The target was a DUF7665 domain-containing protein from Betaproteobacteria.

Target sequence: MMRDKEALDTHLCSGRFLAGAAKCRWRLVQVQWPLVYIEVGARDGRRFTLRFECTGYPEAAPSATLWDSGSQQQLPAALWPRGGRVSQVFNPGWKGGAALYLPCDRESIPGHSNWLTEHPWLIWNPSRGLLQYIEAVCEVLQSHELAYEVA

Starting nanobody, numbered sequentially along the chain: EVQLVESGGGLVQPGGSLRLSCAASGFTFSKHNMSWVRQAPGKGLEWVATINPDGSEKDYVDSVQGRFTISRDNAKKSLYLQMNSLRAEDTAVYYCARPTPSSVITEESYFKRGQGTLVTVSS

Computed backbone of the complex, before any changes:
């Protein structure tokens, strides 16, 4: 019974995913179902690994955190990206950092019915799948509002 | 046993055209994304194009966008690549491939691919 993982496999092998990977916008790091690890790039050249928890995929939205592959734990809060809208989406205080503050995240829709009208493109759509979430994250991390890492 | 057999390569002048074909067997062709990948002399594999199962979505690497067209015929279990306005940098061995999550992680392990067909674009 691998139907949910089979849907993910199809989405990760899509031309849109492969095109983004060819442009280095993202990279599939690992699949340990129901966990999926995707590296994404930020405007300032930093790369961040997202860990998606995909139980119930694709009908249920995934939930994501920033992940530190070296220590195999959630990225420490001090290392989260910041700046304007970036800080709103990547909020270590939200759900203890276990979810991103986005309409496509399973843990963030409850209590935000206003997002149905304010952010309709970002509401989880099973047909668009994980790529919808990845693209939303990339858009935020490519924002001019990103606070650059101080050397 | 998955088998993919490419054909249609050859020598062509810059600005010319070729049509590559791939015959597939050993799997349910109509349920899979299918790709073309290529390997230029002395280079690693480069993803070229992908088409979804029903053919409604097609994606291309930037360098071939507008010049190449991927297509499929599910009844014939066949994949095609129409290559127009060919350039010297398109010279490569072209492979028909079925991408998998492991093949997406490692560019060199499109392990469900054929032997390839050589396209040479030269004056």
């Amino acid at each position: 019974m691998m139907r949910d993982k089979e849907a993910l496999d199809t989405h990760l092998c899509s031309g849109r995913f492969l095109a983004g990977a060819a442009k280095c916008r993202w990279r599939l790091v690992q699949v340990q179902w129901p966990l999926v690890y995707i590296e994404v790039g930020a405007r300032d050249g930093r790369r961040f690994t997202l860990r998606f928890e995909c139980t119930g995929y694709p009908e249920a939205a995934p939930s994501a955190t920033l992940w530190d592959s070296g220590s195999q734990q959630q990225l420490p809060a001090a290392l989260w990206p910041r700046g304007g809208r970036v800080s709103q989406v990547f909020n270590p205080g939200w759900k203890g950092g276990a979810a991103l503050y986005l309409p496509c995240d399973r843990e963030s829709i409850p209590g935000h019915s206003n997002w149905l009208t304010e952010h309709p493109w970002l509401i989880w759509n099973p047909s668009r799948g994980l790529l919808q979430y990845i693209e939303a994250v990339c858009e935020v991390l490519q924002s001019h509002e990103l606070a650059y890492e101080v050397a | 046993e998955v088998q993919l057999v490419e054909s249609g390569g050859g020598l062509v002048q810059p600005g010319g055209s070729l049509r590559l074909s791939c015959a597939a067997s050993g799997f349910t062709f109509s349920k899979h994304n299918m790709s073309w990948v290529r390997q230029a002399p002395g280079k690693g594999l480069e993803w070229v194009a992908t088409i979804n199962p029903d053919g409604s979505e097609k994606d291309y690497v930037d360098s071939v966008q507008g010049r190449f067209t991927i297509s499929r015929d599910n009844a014939k279990k066949s994949l095609y690549l129409q290559m127009n306005s060919l350039r010297a940098e398109d010279t490569a061995v072209y492979y028909c491939a079925r991408p998998t999550p492991s093949s997406v992680i490692t560019e060199e392990s499109y392990f469900k691919r054929g032997q390839g067909t050589l396209v040479t674009v030269s004056s």

All structures and binding outcomes here were predicted, not measured.

The first mutant, N33Y, was predicted to impair binding severely. In the starting design, N33 in CDR1 hydrogen-bonded to the backbone of target T10 and C13 and rested against C13. With tyrosine, the nanobody could not be placed confidently, perhaps because the ring could not replace those bonds in this background.

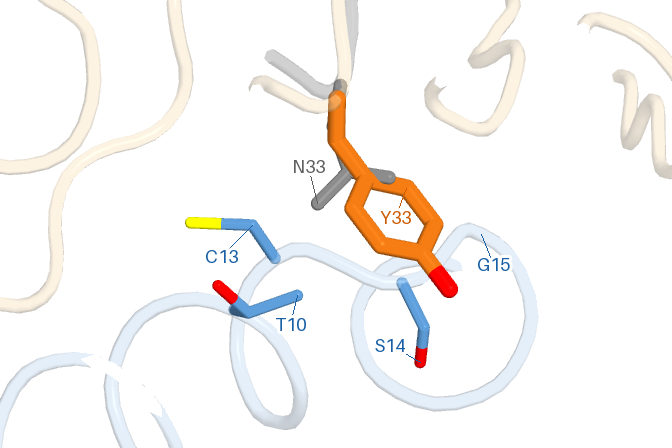
N33Y beside target T10, C13, S14 and G15, with the old side chain in gray, the new one in orange and target residues in blue. These views use one predicted model apiece and draw its polar contacts as dashes; a bond that most other predictions lack is treated as absent in the text.

T50L also came out far behind in the prediction. T50 in CDR2 had sat against G15 and L18 on a target helix, and the mutant gave no reliable complex. Glycine lets a partner approach a helix closely, so there may have been too little room for leucine.

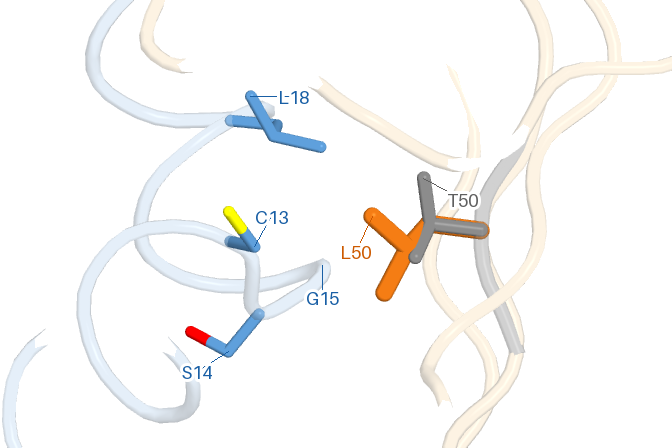
T50L overlaid on the earlier design's pose, with target C13, S14, G15 and L18.

N33S/S102D was a poorer predicted binder than the starting design. Binder S33 still touched target C13 but lacked the asparagine's hydrogen bonds, probably being too short to make them. In CDR3, S102 had made no steady contact, and D102 only grazed target K5 and V31.

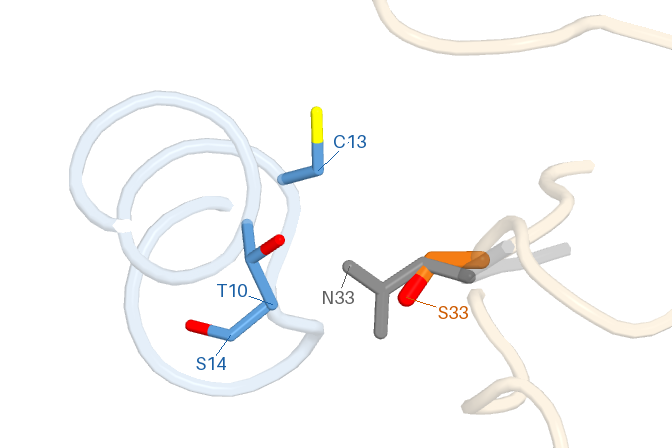
N33S with target T10, C13 and S14.

With N33S alone, predicted affinity was much lower than at the start. No dependable pose remained once the amide that bonded to target T10 and C13 was gone. The milder loss in the double mutant suggested that S102D had partly compensated.

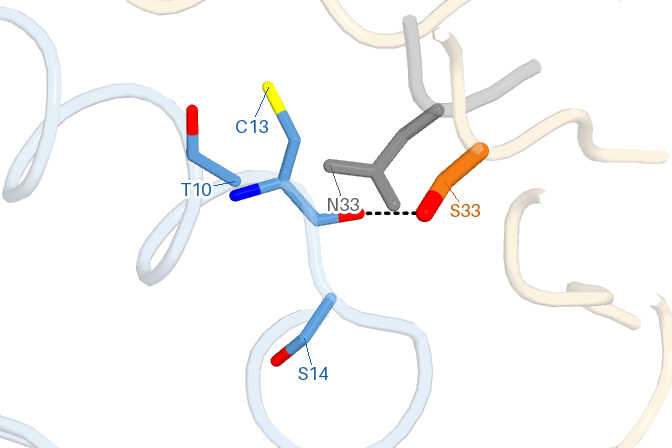
The single substitution N33S near target T10, C13 and S14.

S103G was predicted to improve binding and became the working design. S103 in CDR3 had lacked a steady partner, whereas G103 formed a backbone-to-backbone hydrogen bond with V31 in a target strand. Glycine's conformational freedom probably let the loop line up with that strand. The gain came despite the loss of binder D59's hydrogen bond to the backbone of target R16.

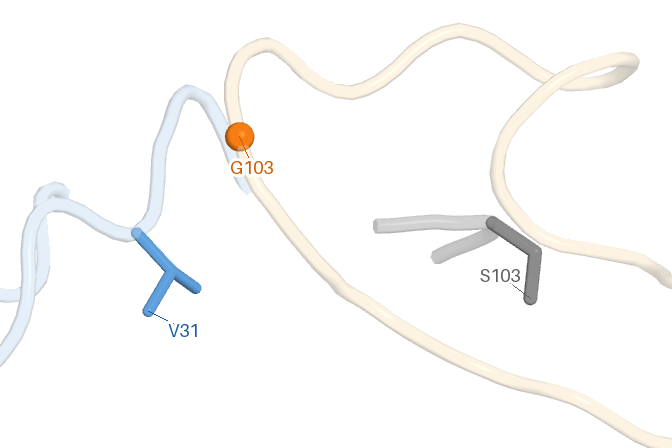
S103G and target V31, with the old binder overlaid on the new pose.

G103S/V104P came out behind the working design in the prediction. Restoring serine traded the bond to target V31 for glancing contact with Q30 and V31, and proline lost the packing of binder V104 against target Q30. Binder D59 regained its bond to target R16, which again seemed to matter less than engaging the strand.

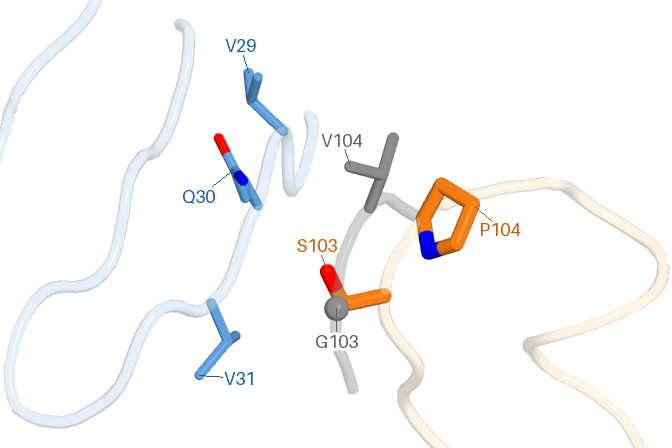
G103S/V104P with target V29, Q30 and V31.

N33H/G103L was predicted to destabilize the complex. Binder H33 stayed against target C13 but lost the hydrogen bond to the T10 backbone, while L103 lost the bond to target V31 and found no steady contact. Either loss could have accounted for the result.

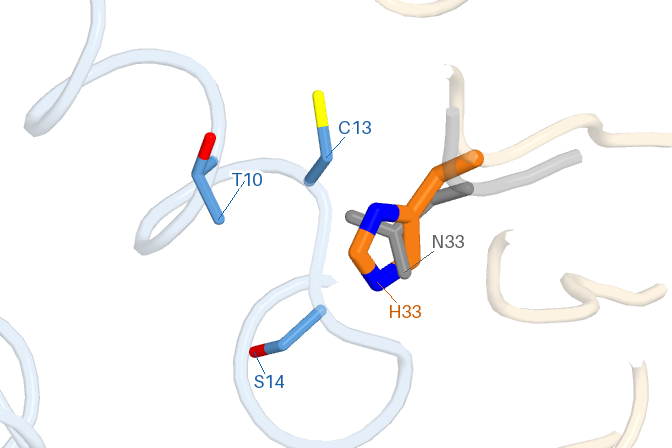
N33H with target T10, C13 and S14.

P99S/T100F was a far poorer predicted binder. In CDR3, P99 had packed against target C13 and T100 had brushed it, but the mutant's placement was uncertain. Removing proline may have loosened the loop, or phenylalanine may have crowded it.

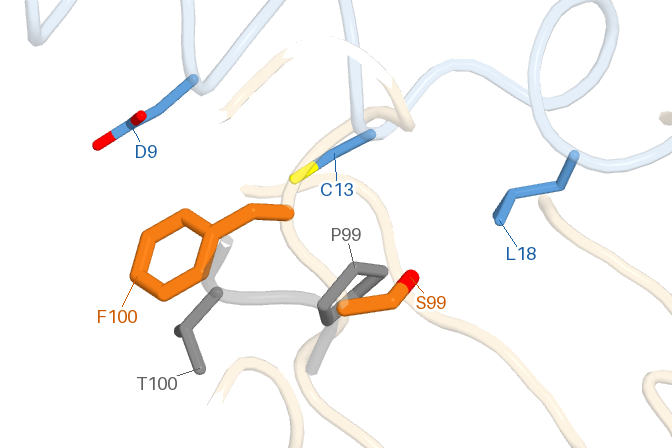
P99S/T100F overlaid on the earlier design's pose, with target D9, C13 and L18.

T50L, now in the G103 background, lowered predicted affinity sharply. As before, threonine's fit against target G15 and L18 gave way to an unreliable pose. The repeat supported the idea of a tight space at this position.

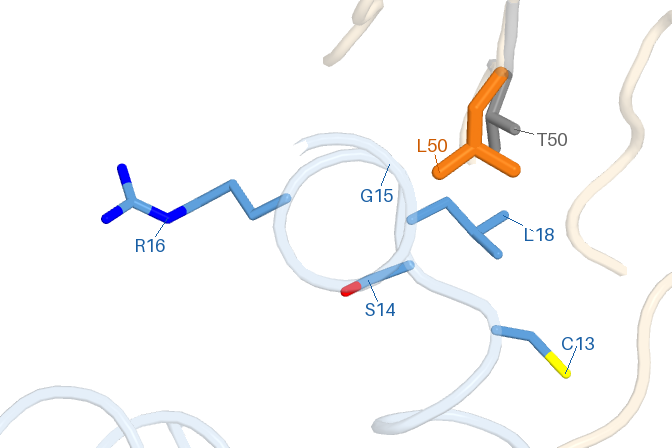
T50L superimposed on the earlier design's pose, with target C13, S14, G15, R16 and L18.

N33Y/D59N came out ahead in the prediction, and both substitutions joined the working design. Binder Y33 gave up the hydrogen bond to target T10 but spread across T10, C13 and S14, as a broad ring can. N59 lay against target G15 just as D59 had, without the negative charge. Because N33Y alone had fared badly in the starting design, tyrosine apparently depended on N59, G103 or both.

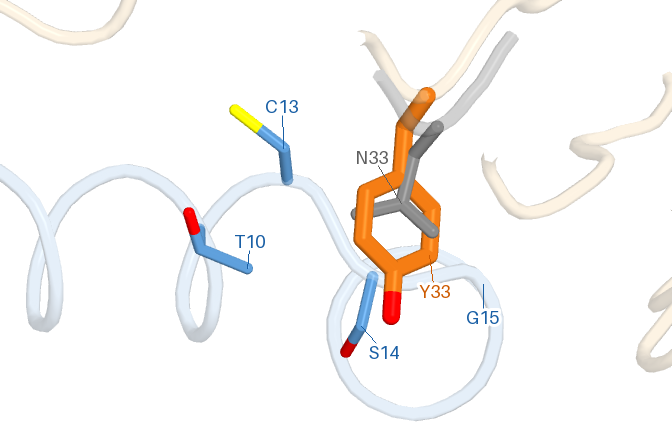
N33Y with target T10, C13, S14 and G15.

P101Y/I105M was predicted to destabilize the complex greatly. Binder P101 had contacted target L12 and C13, while I105 had packed against target L28 and V29 and paired with V29 through a backbone hydrogen bond. The mutant could not be positioned reliably. Replacing a rigid proline and a strand-favoring isoleucine together may have cost CDR3 its shape.

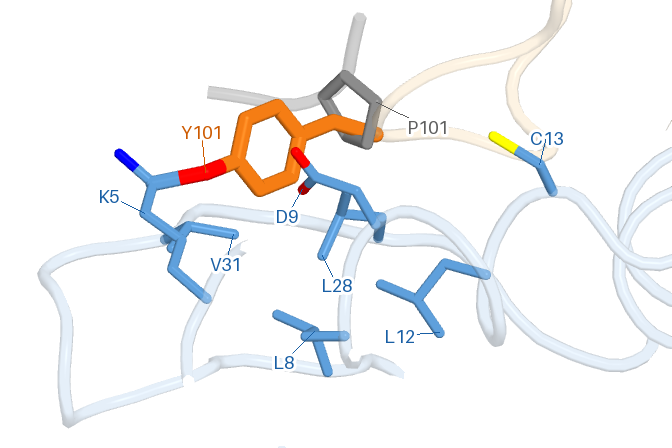
P101Y among target K5, L8, D9, L12, C13, L28 and V31.

S102K/E107I was a better predicted binder and was carried forward as the working design. K102, like the serine before it, only skimmed target V31, and neither residue at binder position 107 held a steady contact, so direct contacts did not explain the gain. Elsewhere, binder F111 began to pack against target L18. A shift in loop shape or the more positive net charge may have helped, but neither substitution was tested alone.

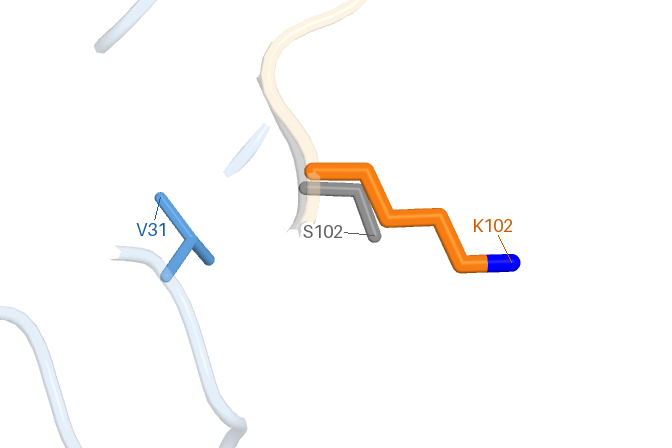
S102K with target V31.

Predicted affinity was lower with Y33I. Binder I33 kept the contacts with target T10 and C13 but no longer reached S14, and a new contact between binder P101 and target D9 did not make up the difference. The ring's reach seemed to count for more than hydrophobicity alone.

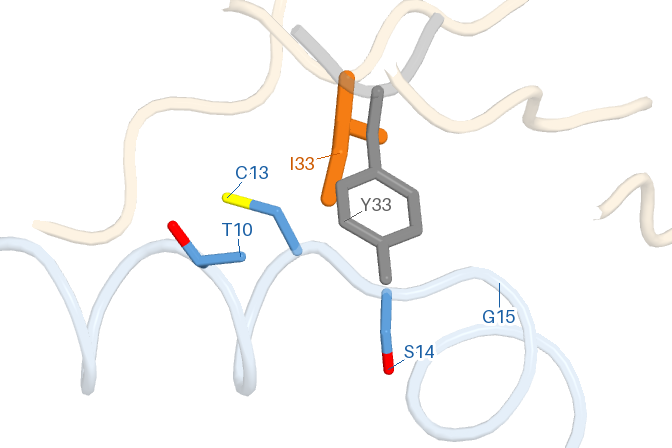
Y33I with target T10, C13, S14 and G15.

T50H/N59Q fell far behind in the prediction. Binder T50 had rested on target G15 and L18, and N59 on G15 and R16. With both side chains enlarged, no convincing complex emerged. Crowding at position 50 would have matched the T50L results, although glutamine could also have contributed.

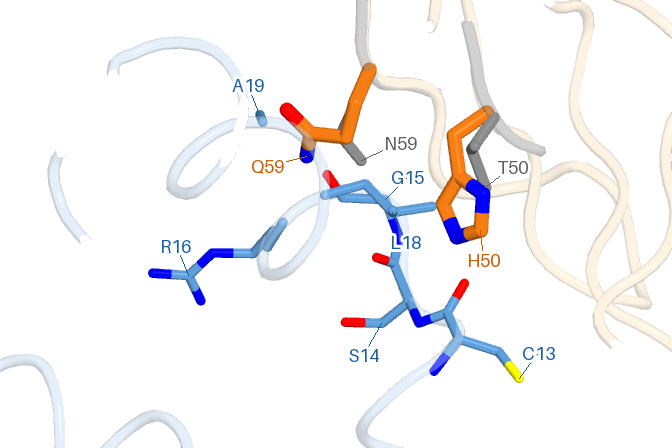
T50H/N59Q overlaid on the earlier design's pose, with target C13, S14, G15, R16, L18 and A19.

G103D was predicted to impair binding strongly. Aspartate lost the backbone bond to target V31 and made only faint contact with Q30 and V31. The damage spread: binder V104 left target Q30, I105 lost its hydrogen bond to target V29, and Y33 came off target T10. A side chain here appeared to disturb the whole pairing with the strand.

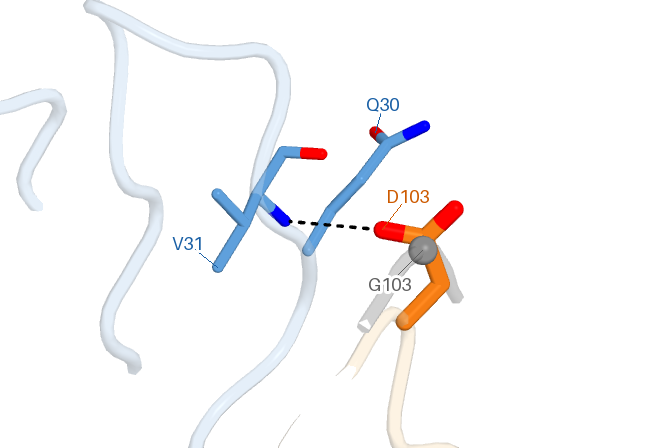
G103D with target Q30 and V31.

S35N/I105L was a much poorer predicted binder. Binder S35 had lightly touched target L18, and I105 had lain along target L28, V29 and Q30 with a backbone bond to V29. The mutant had no trustworthy pose. Leucine lacks the beta branching that favors an extended backbone, and asparagine may have been too large near L18, but the two effects could not be separated.

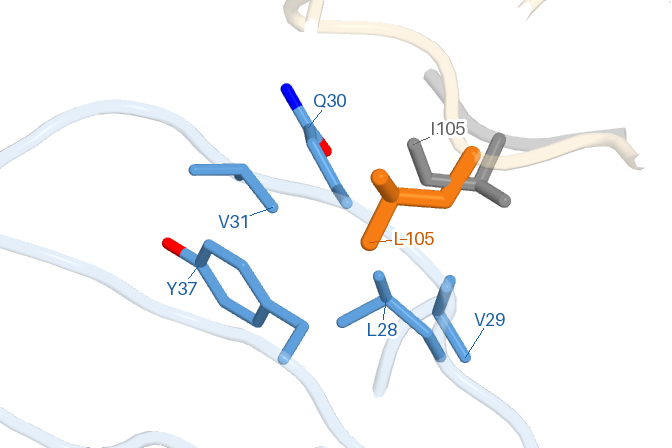
I105L overlaid on the earlier design's pose, with target L28, V29, Q30, V31 and Y37.

The best design overall carried N33Y/D59N/S102K/S103G/E107I. It was a far better predicted binder than the starting nanobody, and its interface was modelled with confidence.

Final sequence: EVQLVESGGGLVQPGGSLRLSCAASGFTFSKHYMSWVRQAPGKGLEWVATINPDGSEKNYVDSVQGRFTISRDNAKKSLYLQMNSLRAEDTAVYYCARPTPKGVITIESYFKRGQGTLVTVSS

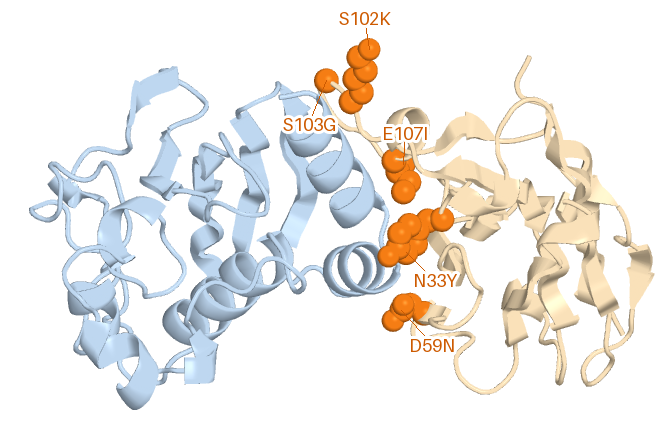
The whole final complex, with the target in pale blue, the binder in pale orange and side chains that differ from the start as orange spheres.

The predictions favored a binder that covered the target's helical surface around C13, G15 and L18 while running CDR3 along the strand from L28 to V31. On the strand side, they favored glycine at binder position 103 for the backbone bond to target V31, followed by beta-branched V104 and I105 for packing and the backbone bond to target V29. On the helical side, they favored compact T50 opposite target G15, with prolines retained at 99 and 101 against target C13. Tyrosine at 33 was favored in combination with neutral N59 and G103. Binder aromatics W47, Y110 and F111, never varied, gathered around target L18, and Y110 also bonded to the backbone of target L12. K102 and I107 were favored as a pair despite making little direct contact.

The predictions disfavored larger residues at binder position 50, any of the tested replacements for G103, and serine or isoleucine at 33. Mutants that altered P99, P101, V104 or I105 also fared worse, although each carried a second substitution, so the case for keeping those residues rested partly on their modelled contacts.